Nanobody variants against an Amycolatopsis anti-anti-sigma factor

Target, an anti-anti-sigma factor from Amycolatopsis: MGVSFEPERLEIVRLETSSGIVALALTGELDAGTTPKLASALVRALDEVPEVLVLDLSRLSFISVAGARSIRLTHDAAGATRLRIVTGGSRAADVLLHRTGFAAVLDCYPTRAAALSAGSRTSFLSQAKANWNN

Starting nanobody, numbered sequentially along the chain: EVQLAESGGGLVEPGGSLRLSCAASGRISNFLLQGWGRQAPGKQRELVATINSRSKTAYVDSVKGRFTISRDNAKNTVYLQMNSLKPEDTAVYYCNAVEPLDGDILRVSWGQGTQVTVSS

This is the structural model for those sequences.
């Protein structure tokens, strides 16, 4: 009797956004076994050459070093597409991205709304400079 | 393994124009994206323009309206037309290519760079 159902360990949902923005929301676990699913979504998203790509990690319950590396590689691959990472809401993502040092390179936001509404800022330095003036 | 070679850099006066070329050793039709970045002395490299296989483009704000990226599949070459050049455009310009590899892995390759100097 008993059939064990295994839900998707990683779910990726493309959000409805304004023109020029692609936003992907990740739910579940991002590790070596699930990074291929993210990579497939990234190939499709980056091929659109959006002005902005948002990766919303707020619903990740777990991220491995392999998962963090896949996010870091997205930064390198994005080109003139502006990559924004939402880490608020996921302590696992926030802790690991800081522990690896990747948070210093990635353009991280506390909320999806902040990432979607950010202006033409292109780097952490530009964002930190604006905060300093407040 | 893809090799990229930039050319067309040089010294130009403010307001002038240059056209950079990036020749690839592999077929550029296999690339997901190609683009241009630049690095000024003492600064981090910044990406300035990106193009996909269907010639859709993106630019950072600082170069929009002045720079145009284009591609010629027959010559296996990507170009950056730079107009209305300013001293702040002075940098080493690098082309890159993004490849989707087996196993859904992305690989980014960079060229060696070509110097652009905008100075009176």
């Amino acid at each position: 009797m008993g059939v064990s159902f295994e839900p998707e360990r990683l779910e990726i949902v493309r959000l409805e956004t304004s023109s020029g923005i692609v936003a992907l929301a990740l739910t579940g676990e991002l590790d070596a076994g699930t990074t291929p699913k993210l990579a497939s979504a990234l190939v499709r998203a980056l091929d659109e050459v959006p002005e902005v790509l948002v990766l919303d990690l707020s619903r990740l319950s777990f991220i491995s070093v392999a998962g963090a590396r896949s996010i870091r590689l997205t930064h390198d691959a994005a080109g003139a597409t502006r990559l924004r990472i939402v880490t608020g809401g996921s302590r696992a993502a926030d802790v690991l991205l800081h522990r690896t040092g990747f948070a210093a390179v990635l353009d991280c936001y506390p909320t999806r709304a902040a990432a979607l509404s950010a202006g033409s800022r292109t780097s952490f330095l530009s964002q930190a400079k604006a905060n300093w003036n407040n | 393994e893809v090799q990229l070679a930039e050319s067309g850099g040089g010294l130009v006066e403010p307001g002038g124009s240059l056209r950079l070329s990036c020749a690839a050793s592999g077929r550029i039709s296999n690339f997901l994206l190609q683009g241009w970045g630049r690095q000024a002395p003492g600064k981090q490299r910044e990406l300035v323009a990106t193009i996909n296989s269907r010639s859709k483009t993106a630019y950072v704000d600082s170069v929009k309206g002045r720079f145009t990226i284009s591609r010629d599949n027959a010559k296996n070459t990507v170009y950056l037309q730079m107009n209305s050049l300013k001293p702040e455009d002075t940098a080493v310009y690098y082309c890159n290519a993004v490849e989707p590899l087996d196993g859904d892995i992305l690989r980014v390759s960079w060229g060696q760079g070509t110097q652009v100097t905008v100075s009176s």

All structures and binding effects described here were predicted by computation, and none was measured experimentally.

Mutant 1. L33F ranked far worse than the starting design, which remained the incumbent. Leu33, in the binder's CDR1, had rested against target Leu46, whereas the phenylalanine variant could not be placed reliably on the target. Both side chains are hydrophobic, so the difficulty probably lay in the larger, rigid ring.

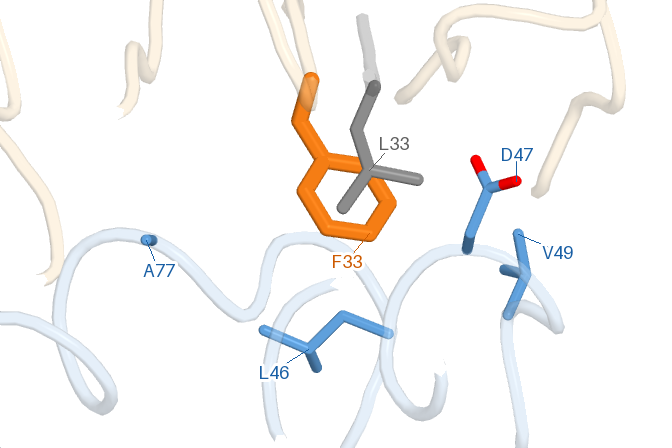
The L33F change beside target Leu46, Asp47, Val49 and Ala77, with the old side chain in gray, the new in orange and target residues in blue. The close-ups each come from a single predicted structure, whose polar contacts are dashed; some don't hold up in repeat predictions, and the text doesn't count them.

Mutant 2. A58V ranked better and became the incumbent. In CDR2, Ala58 had only grazed target Val49, Pro50 and Ala80, while valine sat firmly against Val49, Glu51 and Ala80. Its branched side chain presumably filled space that alanine left open between these target loops. The gain came despite the loss of a salt bridge from framework Asp61 to target Arg82.

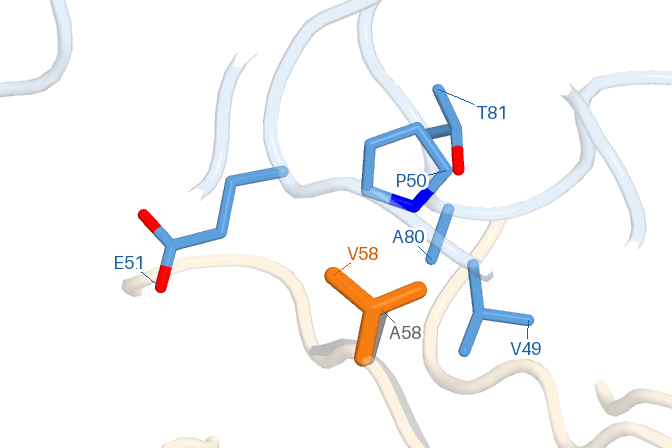
A58V among target Val49, Pro50, Glu51, Ala80 and Thr81.

Mutant 3. With V58E, the design ranked far worse, and valine was retained. The modelled contacts with target Val49, Glu51 and Ala80 gave way to an uncertain binding arrangement. A carboxylate was probably ill suited to a site that was partly nonpolar and already bordered by an acidic residue.

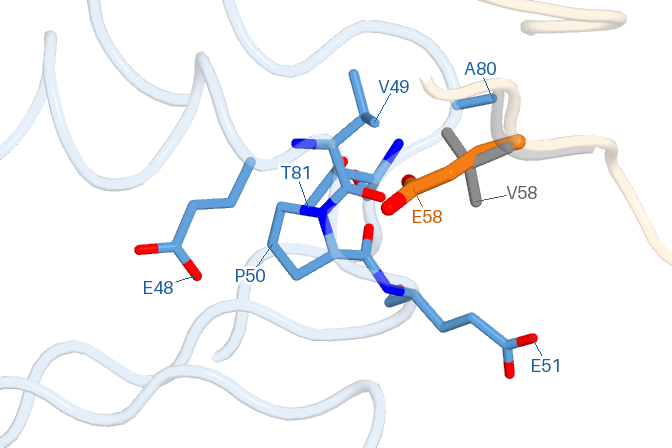
V58E overlaid on the earlier pose, near target Val49, Glu51 and Ala80.

Mutant 4. K56N+L106W ranked far worse than the incumbent. Lys56 in CDR2 had hydrogen-bonded to the backbone of target Glu48 and lain along Glu48 and Val49, while Leu106 in CDR3 had touched target Ala77. The mutant gave no dependable complex. Asparagine may have lacked the reach of lysine, or tryptophan may have been too bulky, but the effects could not be separated.

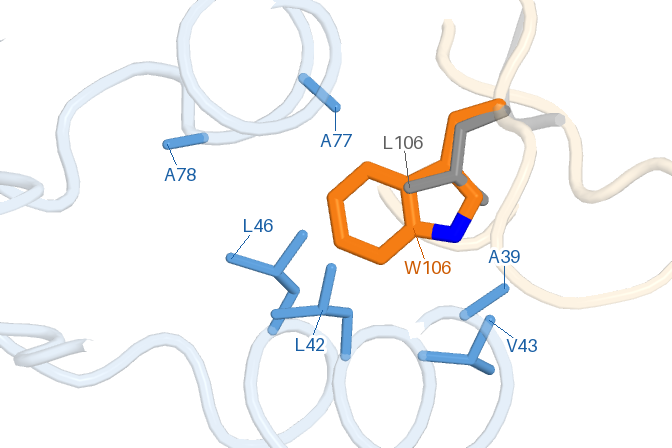
L106W superimposed on the earlier pose, with target Leu42, Val43, Leu46 and Ala77.

Mutant 5. R54K left the ranking essentially unchanged and was not carried forward. Arg54 in CDR2 had formed a salt bridge with target Asp47. Lysine preserved the positive charge but made no persistent contact with the target, suggesting that this particular bridge contributed little to predicted binding.

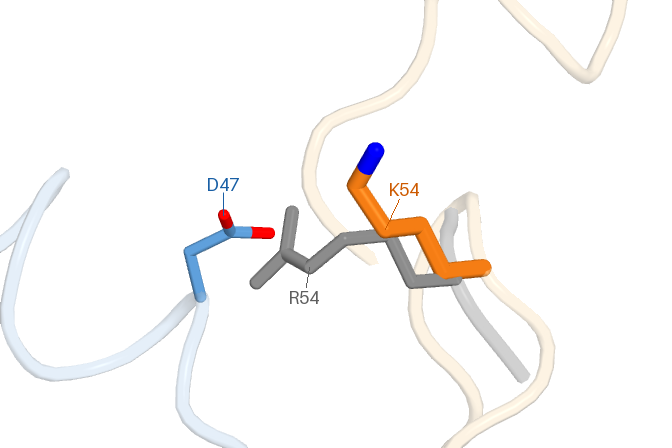
R54K shown with target Asp47.

Mutant 6. V58W ranked far worse and was discarded. Valine had fitted against target Val49, Glu51 and Ala80, but with tryptophan the binder had no well-defined position. Given the benefit of going from alanine to valine, the site appeared to accept some added volume, though less than an indole ring requires.

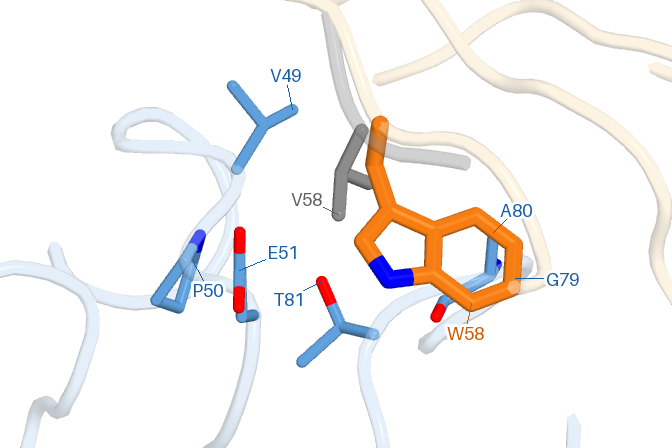
V58W laid over the earlier pose, beside target Val49, Pro50, Glu51 and Ala80.

Mutant 7. The CDR3 change L106S ranked far worse than the incumbent. Leucine had made a nonpolar contact with target Ala77, and no convincing complex emerged with serine. Because this change was made alone, it showed that position 106 mattered to the prediction, probably because a small polar residue could not cover the same hydrophobic surface.

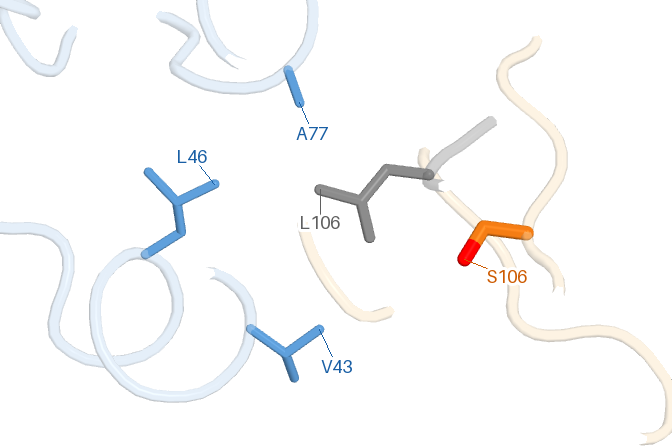
L106S on the earlier pose, with target Val43, Leu46 and Ala77.

Mutant 8. Combining V98Y+L106I gave a design that ranked far worse. Both original CDR3 residues had leaned on target Ala77, in a helix, and the mutant's placement was unresolved. Tyrosine may have crowded this shared site, and isoleucine, which branches closer to the backbone than leucine, may have fitted differently. Neither change was tested alone or kept.

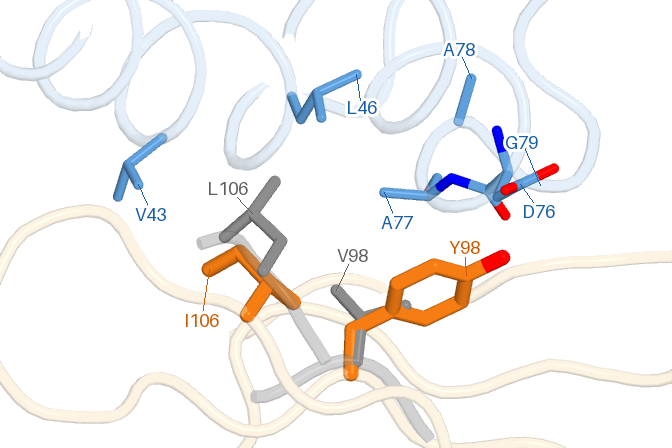
V98Y+L106I overlaid on the earlier pose, near target Leu46, Asp76 and Ala77.

Mutant 9. T50E ranked far worse, leaving the incumbent in place. Thr50 in CDR2 had both touched target Val49 and hydrogen-bonded to the backbone of target Ala80. No reliable interface was predicted with glutamate. A longer, charged side chain would plausibly be costly to bury where the compact threonine had sat.

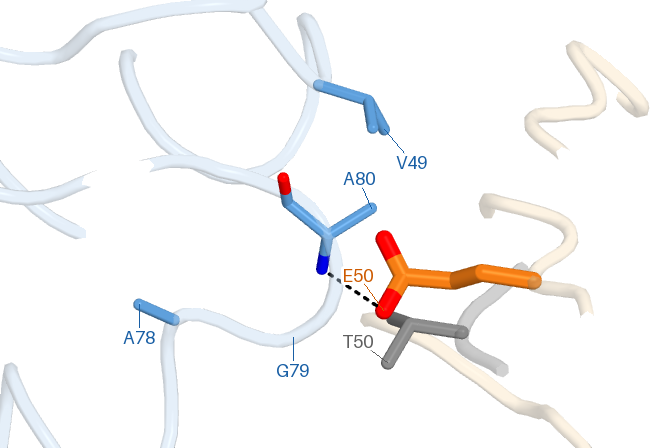
T50E beside target Val49, Ala78, Gly79 and Ala80.

Mutant 10. L33F+R54Y ranked far worse and was set aside. It replaced the binder residues that had met target Leu46 and Asp47, respectively, and the complex could not be modelled with confidence. L33F alone had been similarly damaging in the starting design and could have accounted for the result, so tolerance for Tyr54 remained unknown.

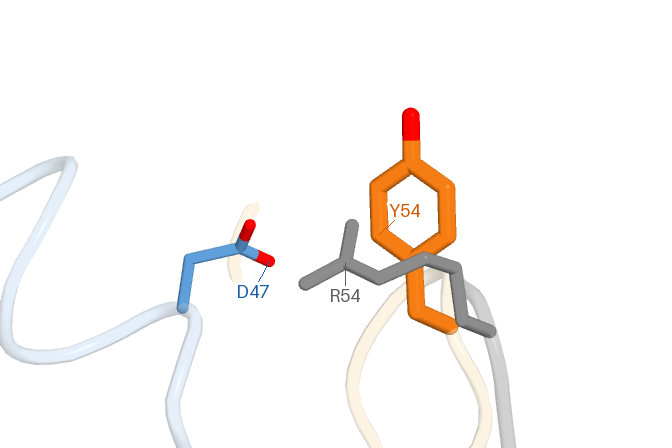
R54Y superimposed on the earlier pose, with target Asp47.

Mutant 11. The CDR2 pair I51Y+Y59W ranked far worse than the incumbent. Ile51 had made no lasting target contact, and Tyr59 had only brushed target Ala80, yet the mutant lacked a credible binding position. The contacts did not explain this result. Larger rings might have disturbed the nanobody's own structure around CDR2.

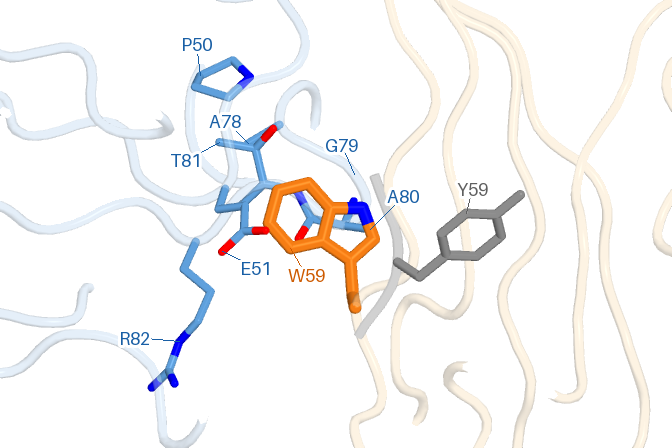
Y59W laid over the earlier pose, near target Glu51, Gly79, Ala80 and Arg82.

Mutant 12. R54I+K56I ranked far worse and was not retained. Binder Arg54 had paired with target Asp47, and Lys56 had engaged target Glu48 and Val49. With the isoleucines, the docking was uncertain. Removing two positive charges and their hydrogen-bond donors beside an acidic stretch was a likely cause. The neutral outcome of R54K did not single out position 56, since that change had preserved the charge.

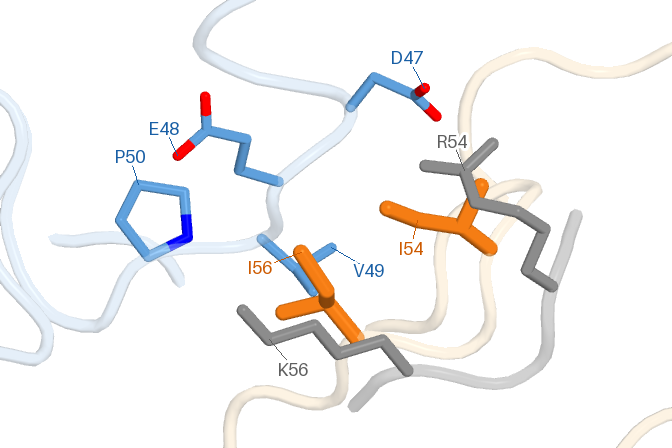
R54I+K56I on the earlier pose, with target Asp47, Glu48, Val49 and Pro50.

Mutant 13. P100V+D104P ranked better, and both CDR3 changes joined A58V in the incumbent. Pro100 had scarcely reached target Val43, whereas Val100 settled against it. Asp104 had hydrogen-bonded to target Thr35 and contacted Thr35 and Pro36, while Pro104 lay against Ala39 and Ser40, farther along the target helix. Elsewhere, binder Arg54 gained a hydrogen bond to the backbone of target Asp47, and binder Val108 reached target Leu73. Improved nonpolar packing, perhaps with a reshaped loop, could explain the gain, although neither change could be credited individually.

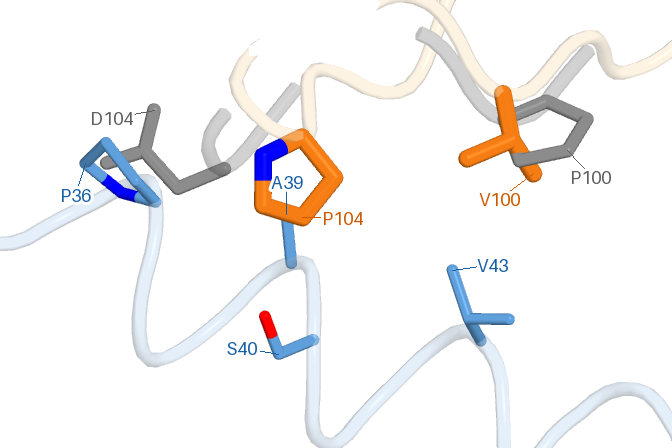
P100V+D104P with the old binder laid onto the new pose, beside target Pro36, Ala39, Ser40 and Val43.

Mutant 14. V58L ranked about level with the incumbent, so valine stayed. Leucine maintained the contacts with target Val49, Glu51 and Ala80 and added Thr81, but a salt bridge from framework Lys64 to target Glu51 disappeared. These differences may have cancelled, or both may have been minor. The site appeared to accommodate either medium-sized aliphatic residue.

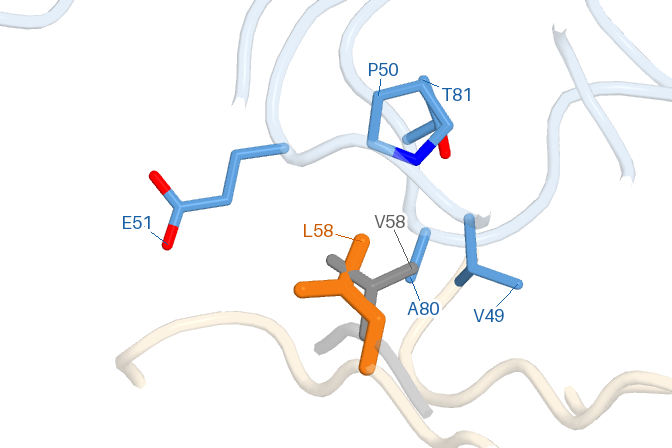
V58L among target Val49, Pro50, Glu51, Ala80 and Thr81.

Mutant 15. L32F+T50V ranked worse and was not adopted. In CDR1, Phe32 kept leucine's contacts with target Val43 and Asp47 and added Leu46. Val50 touched target Val49 and Ala80 but lacked threonine's hydrogen bond to the Ala80 backbone. Binder Asn52 gained packing against target Asp47, and binder Ser53 gained hydrogen bonds to it. Meanwhile, binder Arg54 lost its hydrogen bond to the Asp47 backbone, and Lys56 and Val58 lost contact with target Val49 and Glu51, respectively. The missing hydroxyl or a shift imposed by the ring may have outweighed the new contacts.

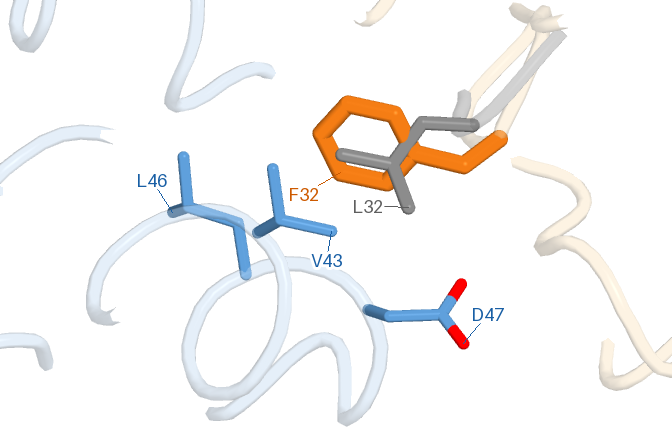
L32F beside target Val43, Leu46 and Asp47.

The best design overall was mutant 13, carrying A58V+P100V+D104P. It ranked far better than the starting nanobody, and its interface was predicted with confidence.

Final sequence: EVQLAESGGGLVEPGGSLRLSCAASGRISNFLLQGWGRQAPGKQRELVATINSRSKTVYVDSVKGRFTISRDNAKNTVYLQMNSLKPEDTAVYYCNAVEVLDGPILRVSWGQGTQVTVSS

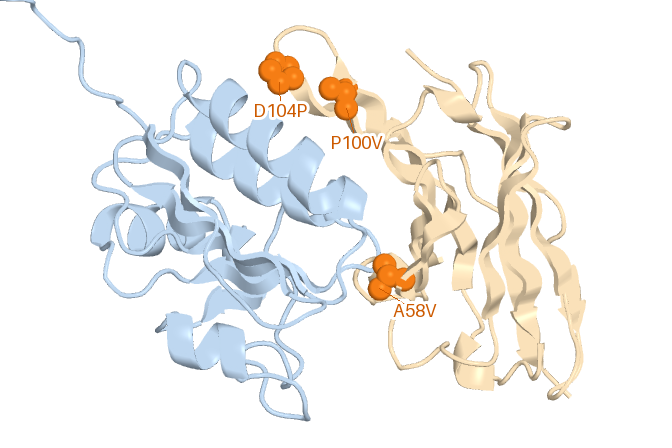
The whole final complex, with the target in pale blue, the binder in pale orange and side chains that differ from the start as orange spheres.

The predictions favored compact nonpolar side chains against the target's helices. In the final model, binder Leu32 and Val100 met target Val43, Leu33 met Leu46, Pro104 met Ala39 and Ser40, and Leu106 met Leu42. Binder Val98 and Val108 covered target Ala77. Against the target loops bearing Val49 and Ala80, the preferred binder residues were valine or leucine at 58 and a small hydrogen-bonding threonine at 50. Binder Asn52, Arg54 and Lys56 supplied backbone-directed hydrogen bonds along the target's acidic Asp47 and Glu48, although lysine served about as well at 54.

The predictions disfavored large aromatic residues at binder positions 33 and 58, glutamate at 50 or 58, serine at 106, and joint removal of the positive charges at 54 and 56. Evidence against added bulk at 32, 51, 59, 98 and 106 came only from paired changes and was less conclusive. Overall, closely fitting aliphatic contacts appeared to matter more to predicted binding than any single salt bridge.